The target is a nitrilase-related carbon-nitrogen hydrolase from Halobacteria.

Target sequence: MRMRQVATCQFEPAVGDTDSNIASIEKFARDLPDAVEFTVFPELCVTGYDLDIVQTQQFSIPGSMTERLSEVAHATETDLVVGLPEADGDSVYNSLVYISKSGVEATYRKQKLWGDEADQFDAGTTPVTVETSIGTLDYCCVTT

Starting nanobody sequence: EVQLVESGGGLVQAGGSLRLSCVASGINHELDSLAWYRQPPGNERDWVATIHGNMNASADSVKGRFTVSRDNAKNTLYLQMNSLEPEDTATYYCWDYDLEIWGQGTLVTVSS

The predicted pose of the binder on its target:
């Protein structure tokens, strides 16, 4: 009997190149063994961690980027946690999105902003708890 | 002919460290998409860690203790294993995702 597994990915994204970053996420998730049902990627991995790029590359949730990521989750049979800058009206958030083949399951907006992040992002105000296939994920208590 | 050659296995006491290496021979390209697997005695081969371009991940059972890395100049994949436990005893194999080949394996034995 094969144990269910989580992969926590270390990733240095191509700054400003979202197509390359998503292709890398898909190839990586596809290459992991079938027992890996849940893959966690770093904050802002879709764009790279560059606060100037975030000003020009932002995504609605749900939207075309999360639909693309949901297609990746479907194709790889792996649920994904992916970091991206979220646009909602005039606000921009540093968001982590839990995505399954069915779409967006939850979104967490970073609550404690550091340094120059406070100039670029609005702070989230809501803790998030998500039920996953491998247990309960509490984003407000997940660090680092 | 292309071969993956693992080395660095041996006998070590619990709490110790080993560094495994995997070198591709007979090819003239960089190693890009690689994994470490291990096969404990009498068991199936289990995933340990994957490195792929600028990405890597490891199984929860070795997270924080094992680190996968690559030296592109030497075309070598590494597995740094720290805080070894007897349950880490296994033959360790590297796998190349693009070539779909396994190495011959290197035995790691961790004594209590």
């Amino acid at each position: 009997m094969r144990m269910r597994q989580v992969a926590t990915c270390q990733f240095e994204p191509a700054v400003g190149d979202t197509d390359s970053n998503i292709a890398s996420i898909e190839k990586f998730a596809r290459d992991l063994p079938d027992a890996v049902e849940f893959t966690v990627f770093p904050e802002l991995c879709v764009t790279g961690y560059d606060l100037d790029i975030v000003q020009t590359q932002q995504f609605s949730i749900p939207g075309s980027m999360t639909e693309r990521l949901s297609e990746v989750a479907h194709a790889t049979e792996t649920d994904l946690v992916v970091g991206l800058p979220e646009a909602d009206g005039d606000s921009v958030y540093n968001s982590l999105v839990y995505i399954s083949k069915s779409g967006v399951e939850a979104t967490y907006r970073k609550q404690k902003l550091w340094g120059d992040e406070a100039d670029q992002f609005d702070a989230g105000t809501t803790p998030v708890t998500v039920e996953t296939s491998i247990g309960t994920l509490d984003y407000c208590c997940v660090t680092t | 002919e292309v071969q993956l050659v693992e080395s660095g296995g041996g006998l070590v006491q619990a709490g110790g460290s080993l560094r495994l290496s995997c070198v591709a021979s007979g090819i003239n390209h960089e190693l890009d998409s690689l994994a470490w697997y291990r096969q404990p005695p009498g068991n199936e081969r289990d995933w340990v860690a994957t490195i792929h371009g600028n990405m890597n991940a490891s199984a929860d059972s070795v997270k924080g203790r094992f680190t996968v890395s690559r030296d592109n100049a030497k075309n070598t994949l590494y597995l740094q294993m720290n805080s070894l436990e007897p349950e880490d005893t296994a033959t360790y194999y590297c796998w190349d995702y693009d070539l779909e080949i396994w190495g011959q394996g290197t035995l790691v034995t961790v004594s209590s």

All structures and binding outcomes here are computed predictions, not experimental measurements.

## Step 1: N54Y/N56Q

In the binder's CDR2, N54 and N56 form backbone hydrogen bonds with target E12 and Q10, respectively. With N54Y/N56Q, predicted binding is weaker, so the starting design remains the baseline. No reliable pose emerges to explain why.

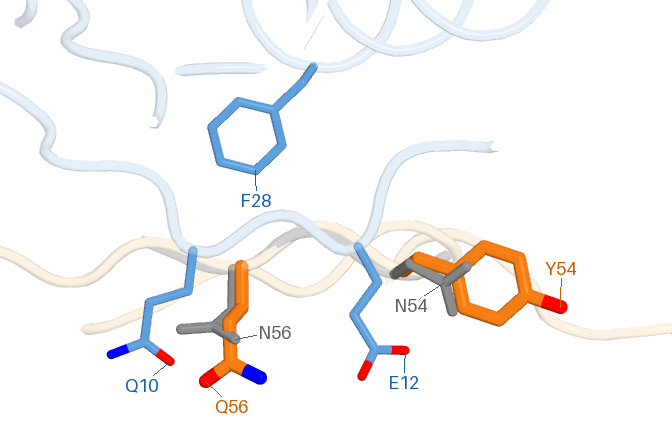
N54Y/N56Q near target Q10, E12 and F28, with old side chains gray, new ones orange and target residues blue. The close-ups each come from a single predicted structure, whose polar contacts are dashed; the text goes by what most predictions agree on, which may be fewer bonds.

## Step 2: S33G/Y97F

Binder S33 in CDR1 grazes target K27 and D31, while Y97 in CDR3 rests on D31 and hydrogen-bonds to its backbone. S33G/Y97F leaves predicted affinity about level and is not kept. F97 retains the packing without the hydrogen bond, suggesting that the hydroxyl is dispensable.

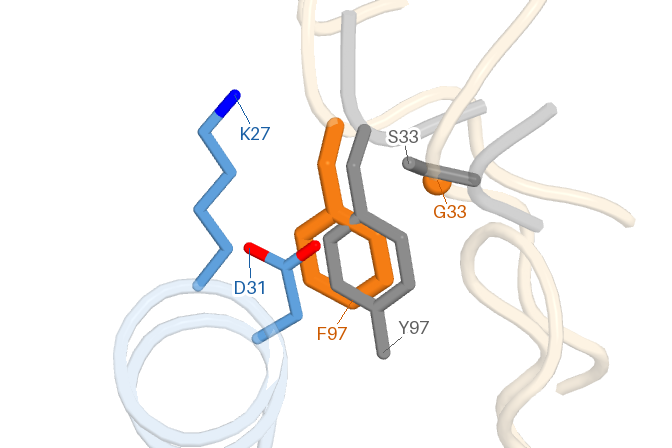
S33G/Y97F beside target K27 and D31.

## Step 3: A57G/A59V

In CDR2, A57 lies against target helix residue F28, and A59 just reaches target Q5. The A57G/A59V design is predicted to bind far more tightly and becomes the baseline.

V59 now packs against Q5, while G57 lightly touches target T8, C9 and F28. Binder D32 gains a salt bridge to target K27, and framework W47 gains contact with target A7. Losing a methyl group may let CDR2 settle closer while valine fills spare room, but neither mutation is tested alone.

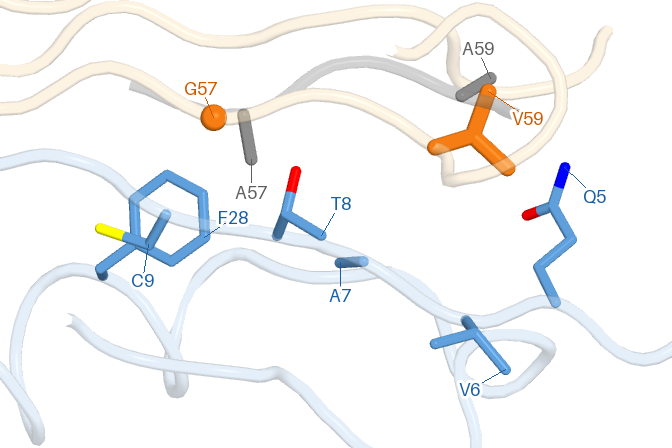
A57G/A59V with target Q5 through C9 and F28.

## Step 4: S58D/V59H

Binder S58 pairs its backbone with target strand residue T8, and V59 leans on target Q5. Predicted affinity is much lower with S58D/V59H, and the baseline stands. The pairing survives and H59 hydrogen-bonds to Q5, but binder D32 loses its salt bridge. The added charge or larger ring may shift the binder.

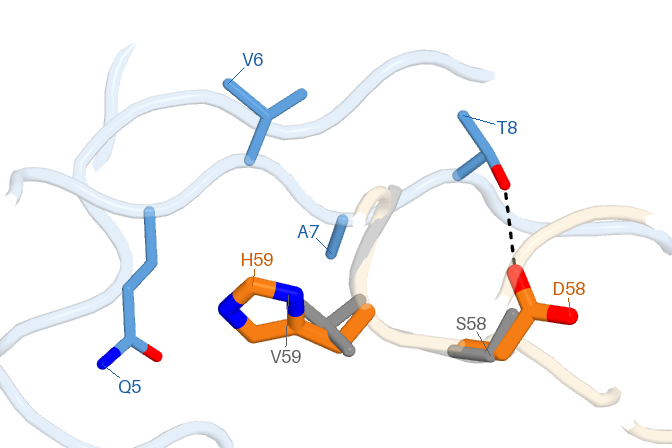
S58D/V59H along target Q5 through T8.

## Step 5: T50I/N56T

In CDR2, T50 contacts target F28, and N56 pairs with the backbone of target Q10. T50I/N56T is far inferior by the score and is dropped. Both contacts persist, but binder H52 loses packing against target D31, as does binder M55 against target K27. The new side chains may disturb the fit along this helix.

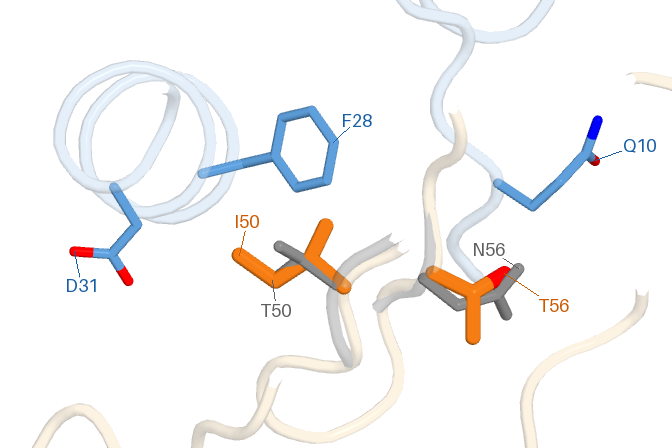
T50I/N56T with target Q10, F28 and D31.

## Step 6: N56L/S58Y

Binder N56 and S58 hold target Q10 and T8 through backbone hydrogen bonds. Predicted binding is stronger with N56L/S58Y, and both mutations carry forward. The bonds remain, and binder M55 regains contact with target C9. Leucine and tyrosine suit an extended backbone, so they may steady the pairing with the target strand.

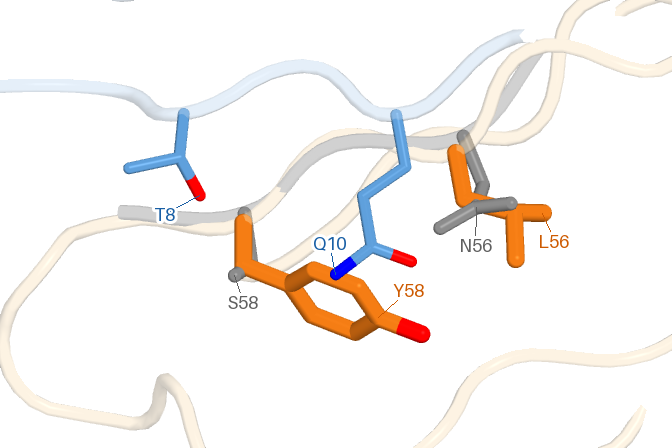
N56L/S58Y opposite target T8 and Q10.

## Step 7: H52V/Y97T

Binder H52 touches target K27, F28 and D31 and hydrogen-bonds to D31, which binder Y97 also contacts. H52V/Y97T has higher predicted affinity and becomes the baseline.

V52 packs only against K27, and T97 stays on D31. Binder S33 now hydrogen-bonds to D31, while binder W47 trades target F28 for Q5. Smaller side chains may let the binder sit more comfortably against the helix, though their separate contributions are unknown.

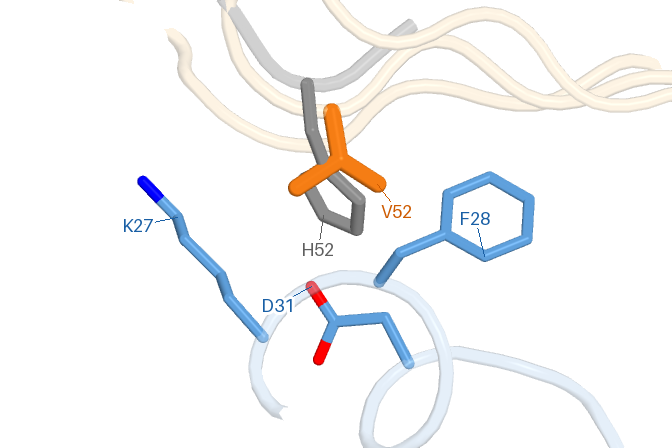
H52V beside target K27, F28 and D31.

## Step 8: S33N/L56K

Binder S33 hydrogen-bonds to target D31, and L56 pairs with target Q10. Predicted binding hardly changes with S33N/L56K, so the baseline stays. Both interactions persist, probably because asparagine can also donate a hydrogen bond and position 56 bonds through its backbone.

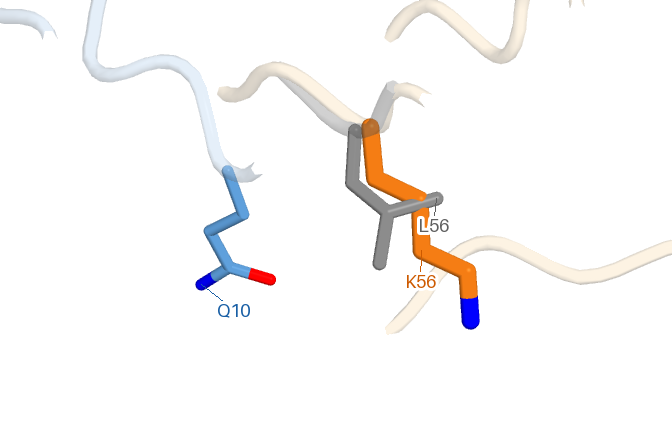
L56K next to target Q10.

## Step 9: D32Y/G57Y

Binder D32 forms the salt bridge with target K27, and G57 skims target T8, C9 and F28. D32Y/G57Y is predicted to bind much more weakly and is discarded. There is no dependable pose to inspect. Tyrosine may not fit between strand and helix at position 57, and the charge at 32 is also gone.

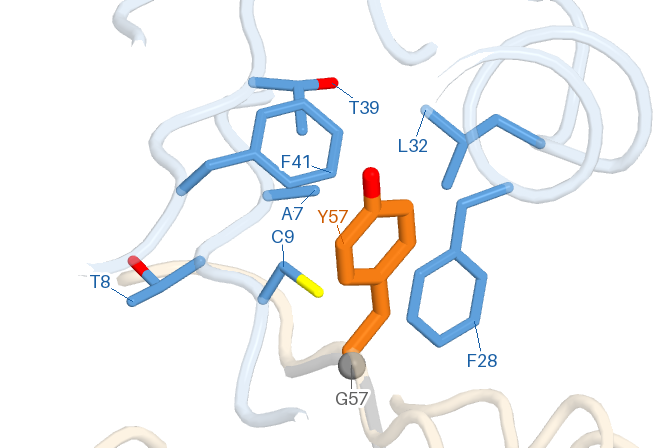
G57Y among target A7, T8, C9, F28, L32, T39 and F41.

## Step 10: L56I/Y58M

Binder L56 and Y58 pair with target Q10 and T8. With L56I/Y58M, predicted affinity is far lower, and the baseline holds. The backbone bonds remain while packing is both gained and lost elsewhere, so the contacts offer no clear explanation. As in step 5, a beta-branched residue at 56 accompanies a large loss, but removing the ring at 58 could also matter.

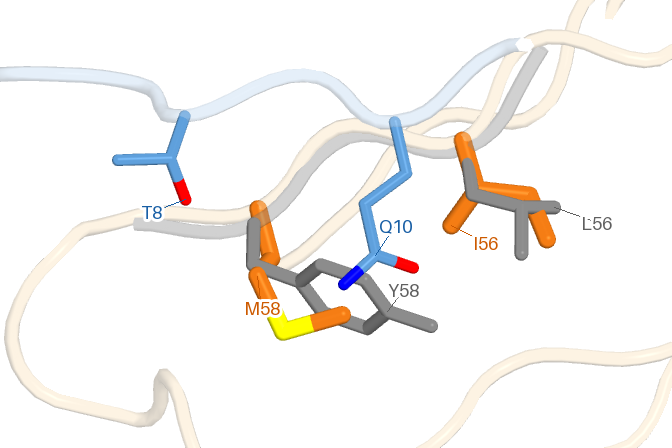
L56I/Y58M opposite target T8 and Q10.

## Step 11: D32Q/T50A

Binder D32 pairs its charge with target K27, while T50 only brushes target L32. D32Q/T50A is about equal by the score and is not adopted. Neither new residue makes a lasting target contact. The salt bridge thus seems expendable, which points to G57Y as the likelier problem in step 9 and suggests that step 4 involves more than losing this bridge.

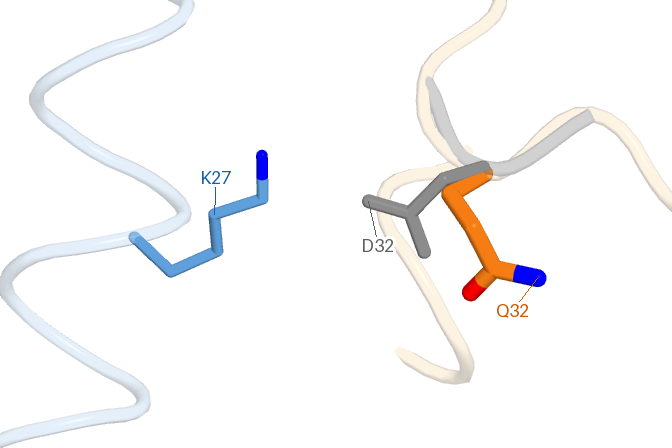
D32Q near target K27.

## Step 12: N54T/Y58F

Binder N54 lightly touches target Q10, and Y58 bonds to the backbone of target T8. Predicted binding is weaker for N54T/Y58F, which is set aside. The contacts are unchanged and do not reveal whether branching at 54 or the missing hydroxyl at 58 is responsible.

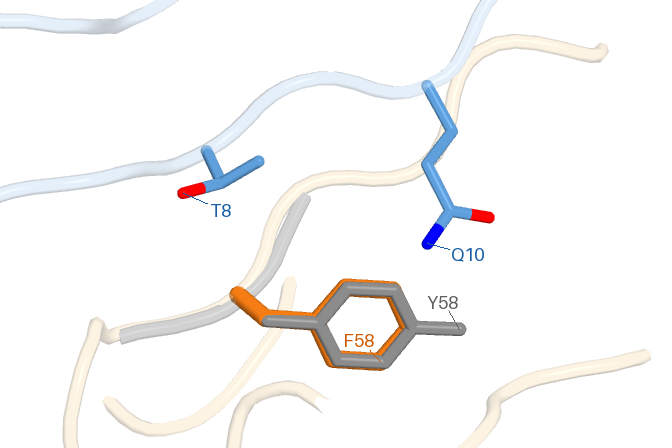
Y58F with target T8 and Q10.

## Step 13: N54S/V59A

Binder N54 grazes target Q10, while V59 sits against target Q5. N54S/V59A is predicted to bind more weakly, leaving the baseline in place. S54 keeps the light contact, but A59 only skims target Q5 and V6. Reduced packing at 59 is a plausible cause.

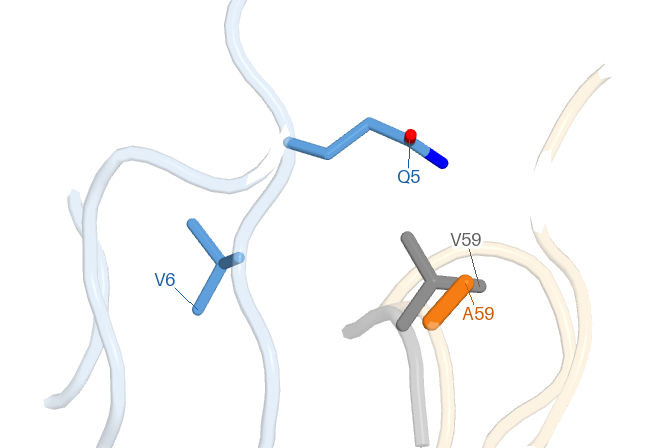
V59A beside target Q5 and V6.

## Step 14: N54S/L56Y

Binder N54 and L56 both meet target Q10, the first faintly and the second through its backbone. N54S/L56Y gives similar predicted affinity and is not retained. Y56 keeps the backbone bond and adds packing against Q10, with no net benefit. Serine appears tolerable at 54, which strengthens the case against V59A in step 13.

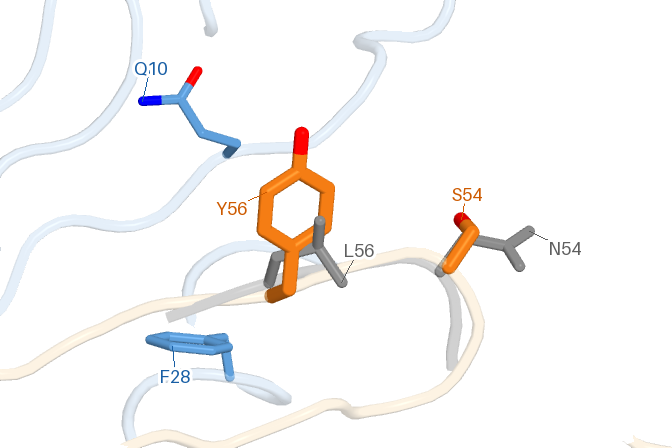
N54S/L56Y with target Q10 and F28.

## Step 15: T50A/Y58H

Binder T50 has a marginal contact with target L32, and Y58 pairs with target T8. Predicted binding stays about the same with T50A/Y58H, and the baseline is unchanged. A50 makes no consistent contact, while H58 preserves the pairing. Histidine may substitute for tyrosine because both offer a ring with a polar group.

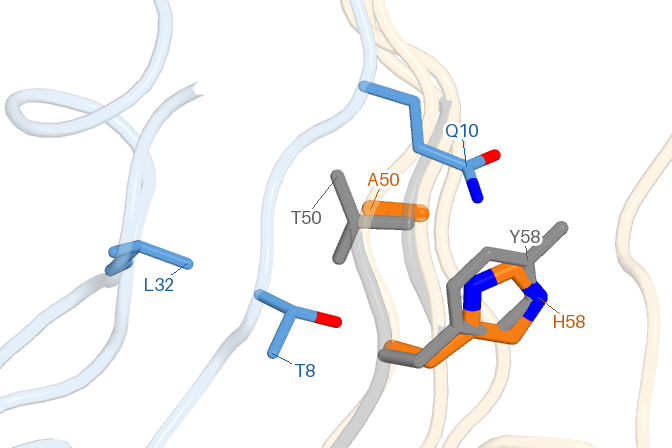
T50A/Y58H with target T8, Q10 and L32.

## Step 16: G57A/T97I

Binder G57 lies just within reach of target T8, C9 and F28, and T97 rests on target D31. G57A/T97I is far inferior by the score and is not carried forward. No trustworthy pose results. A methyl group may crowd position 57, although the starting design accommodates one, or isoleucine may be poorly suited to acidic D31.

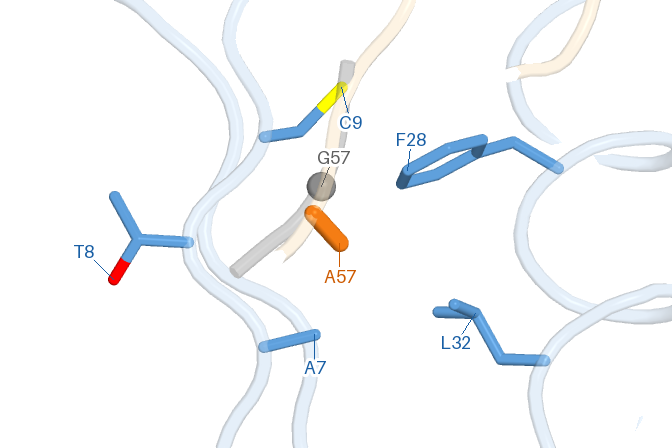
G57A among target A7, T8, C9, F28 and L32.

## Step 17: V59A/T97I

Binder V59 and T97 pack against target Q5 and D31, respectively. Predicted affinity is much lower with V59A/T97I, so the baseline remains. A59 again loosens its contact, I97 still touches D31, and binder M55 loses target K27. The loss is larger than in step 13, suggesting that T97I adds a cost, perhaps by replacing a hydroxyl with branched hydrocarbon beside a charge.

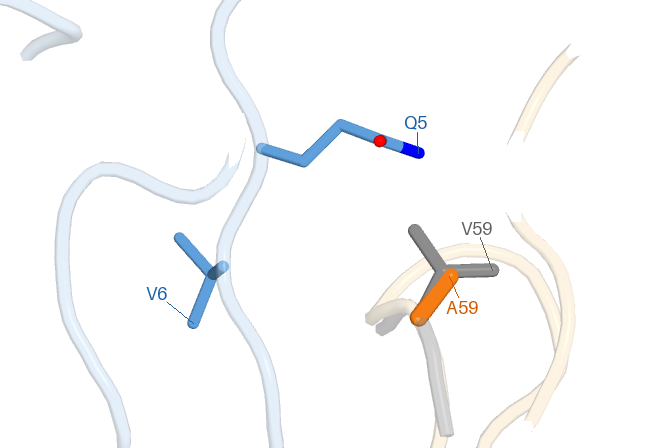
V59A near target Q5 and V6.

## What the target asks of a binder

The best design carries H52V/N56L/A57G/S58Y/A59V/Y97T and is predicted to bind far more tightly than the start.

Final sequence: EVQLVESGGGLVQAGGSLRLSCVASGINHELDSLAWYRQPPGNERDWVATIVGNMLGYVDSVKGRFTVSRDNAKNTLYLQMNSLEPEDTATYYCWDTDLEIWGQGTLVTVSS

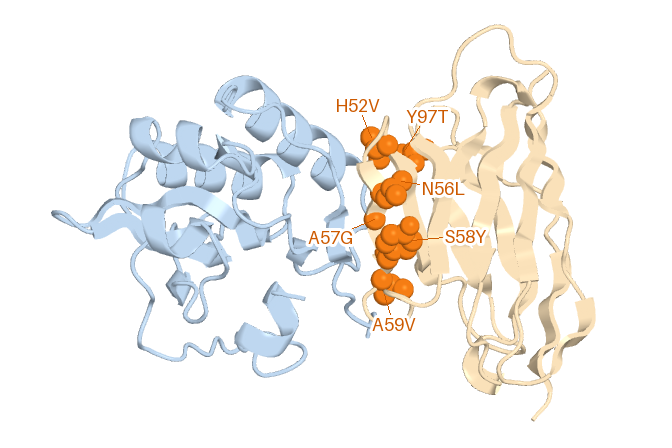
The final complex, with the target pale blue, the binder pale orange and the mutated side chains as orange spheres.

The predictions favor a binder that pairs its backbone with the target, using L56, Y58 and D60 against target Q10, T8 and V6. Two large hydrophobic side chains, neither varied here, flank this pairing. Binder W47 covers target Q5, A7, L32, P33 and V36, and binder M55 covers target F11, S24, K27 and F28.

Within CDR2, the favored pattern is glycine at 57, a polar aromatic residue at 58 and valine at 59. Position 56 accepts leucine, lysine or tyrosine. Facing the target helix, the predictions favor compact V52 and T97 together, with a hydrogen-bond donor at binder position 33 for target D31. The salt bridge from binder D32 appears optional.

The predictions argue against added bulk at binder position 57, beta-branching at 56, alanine or histidine at 59, and isoleucine at 97. Each preference is inferred from paired mutations, so it is firmest where several steps agree.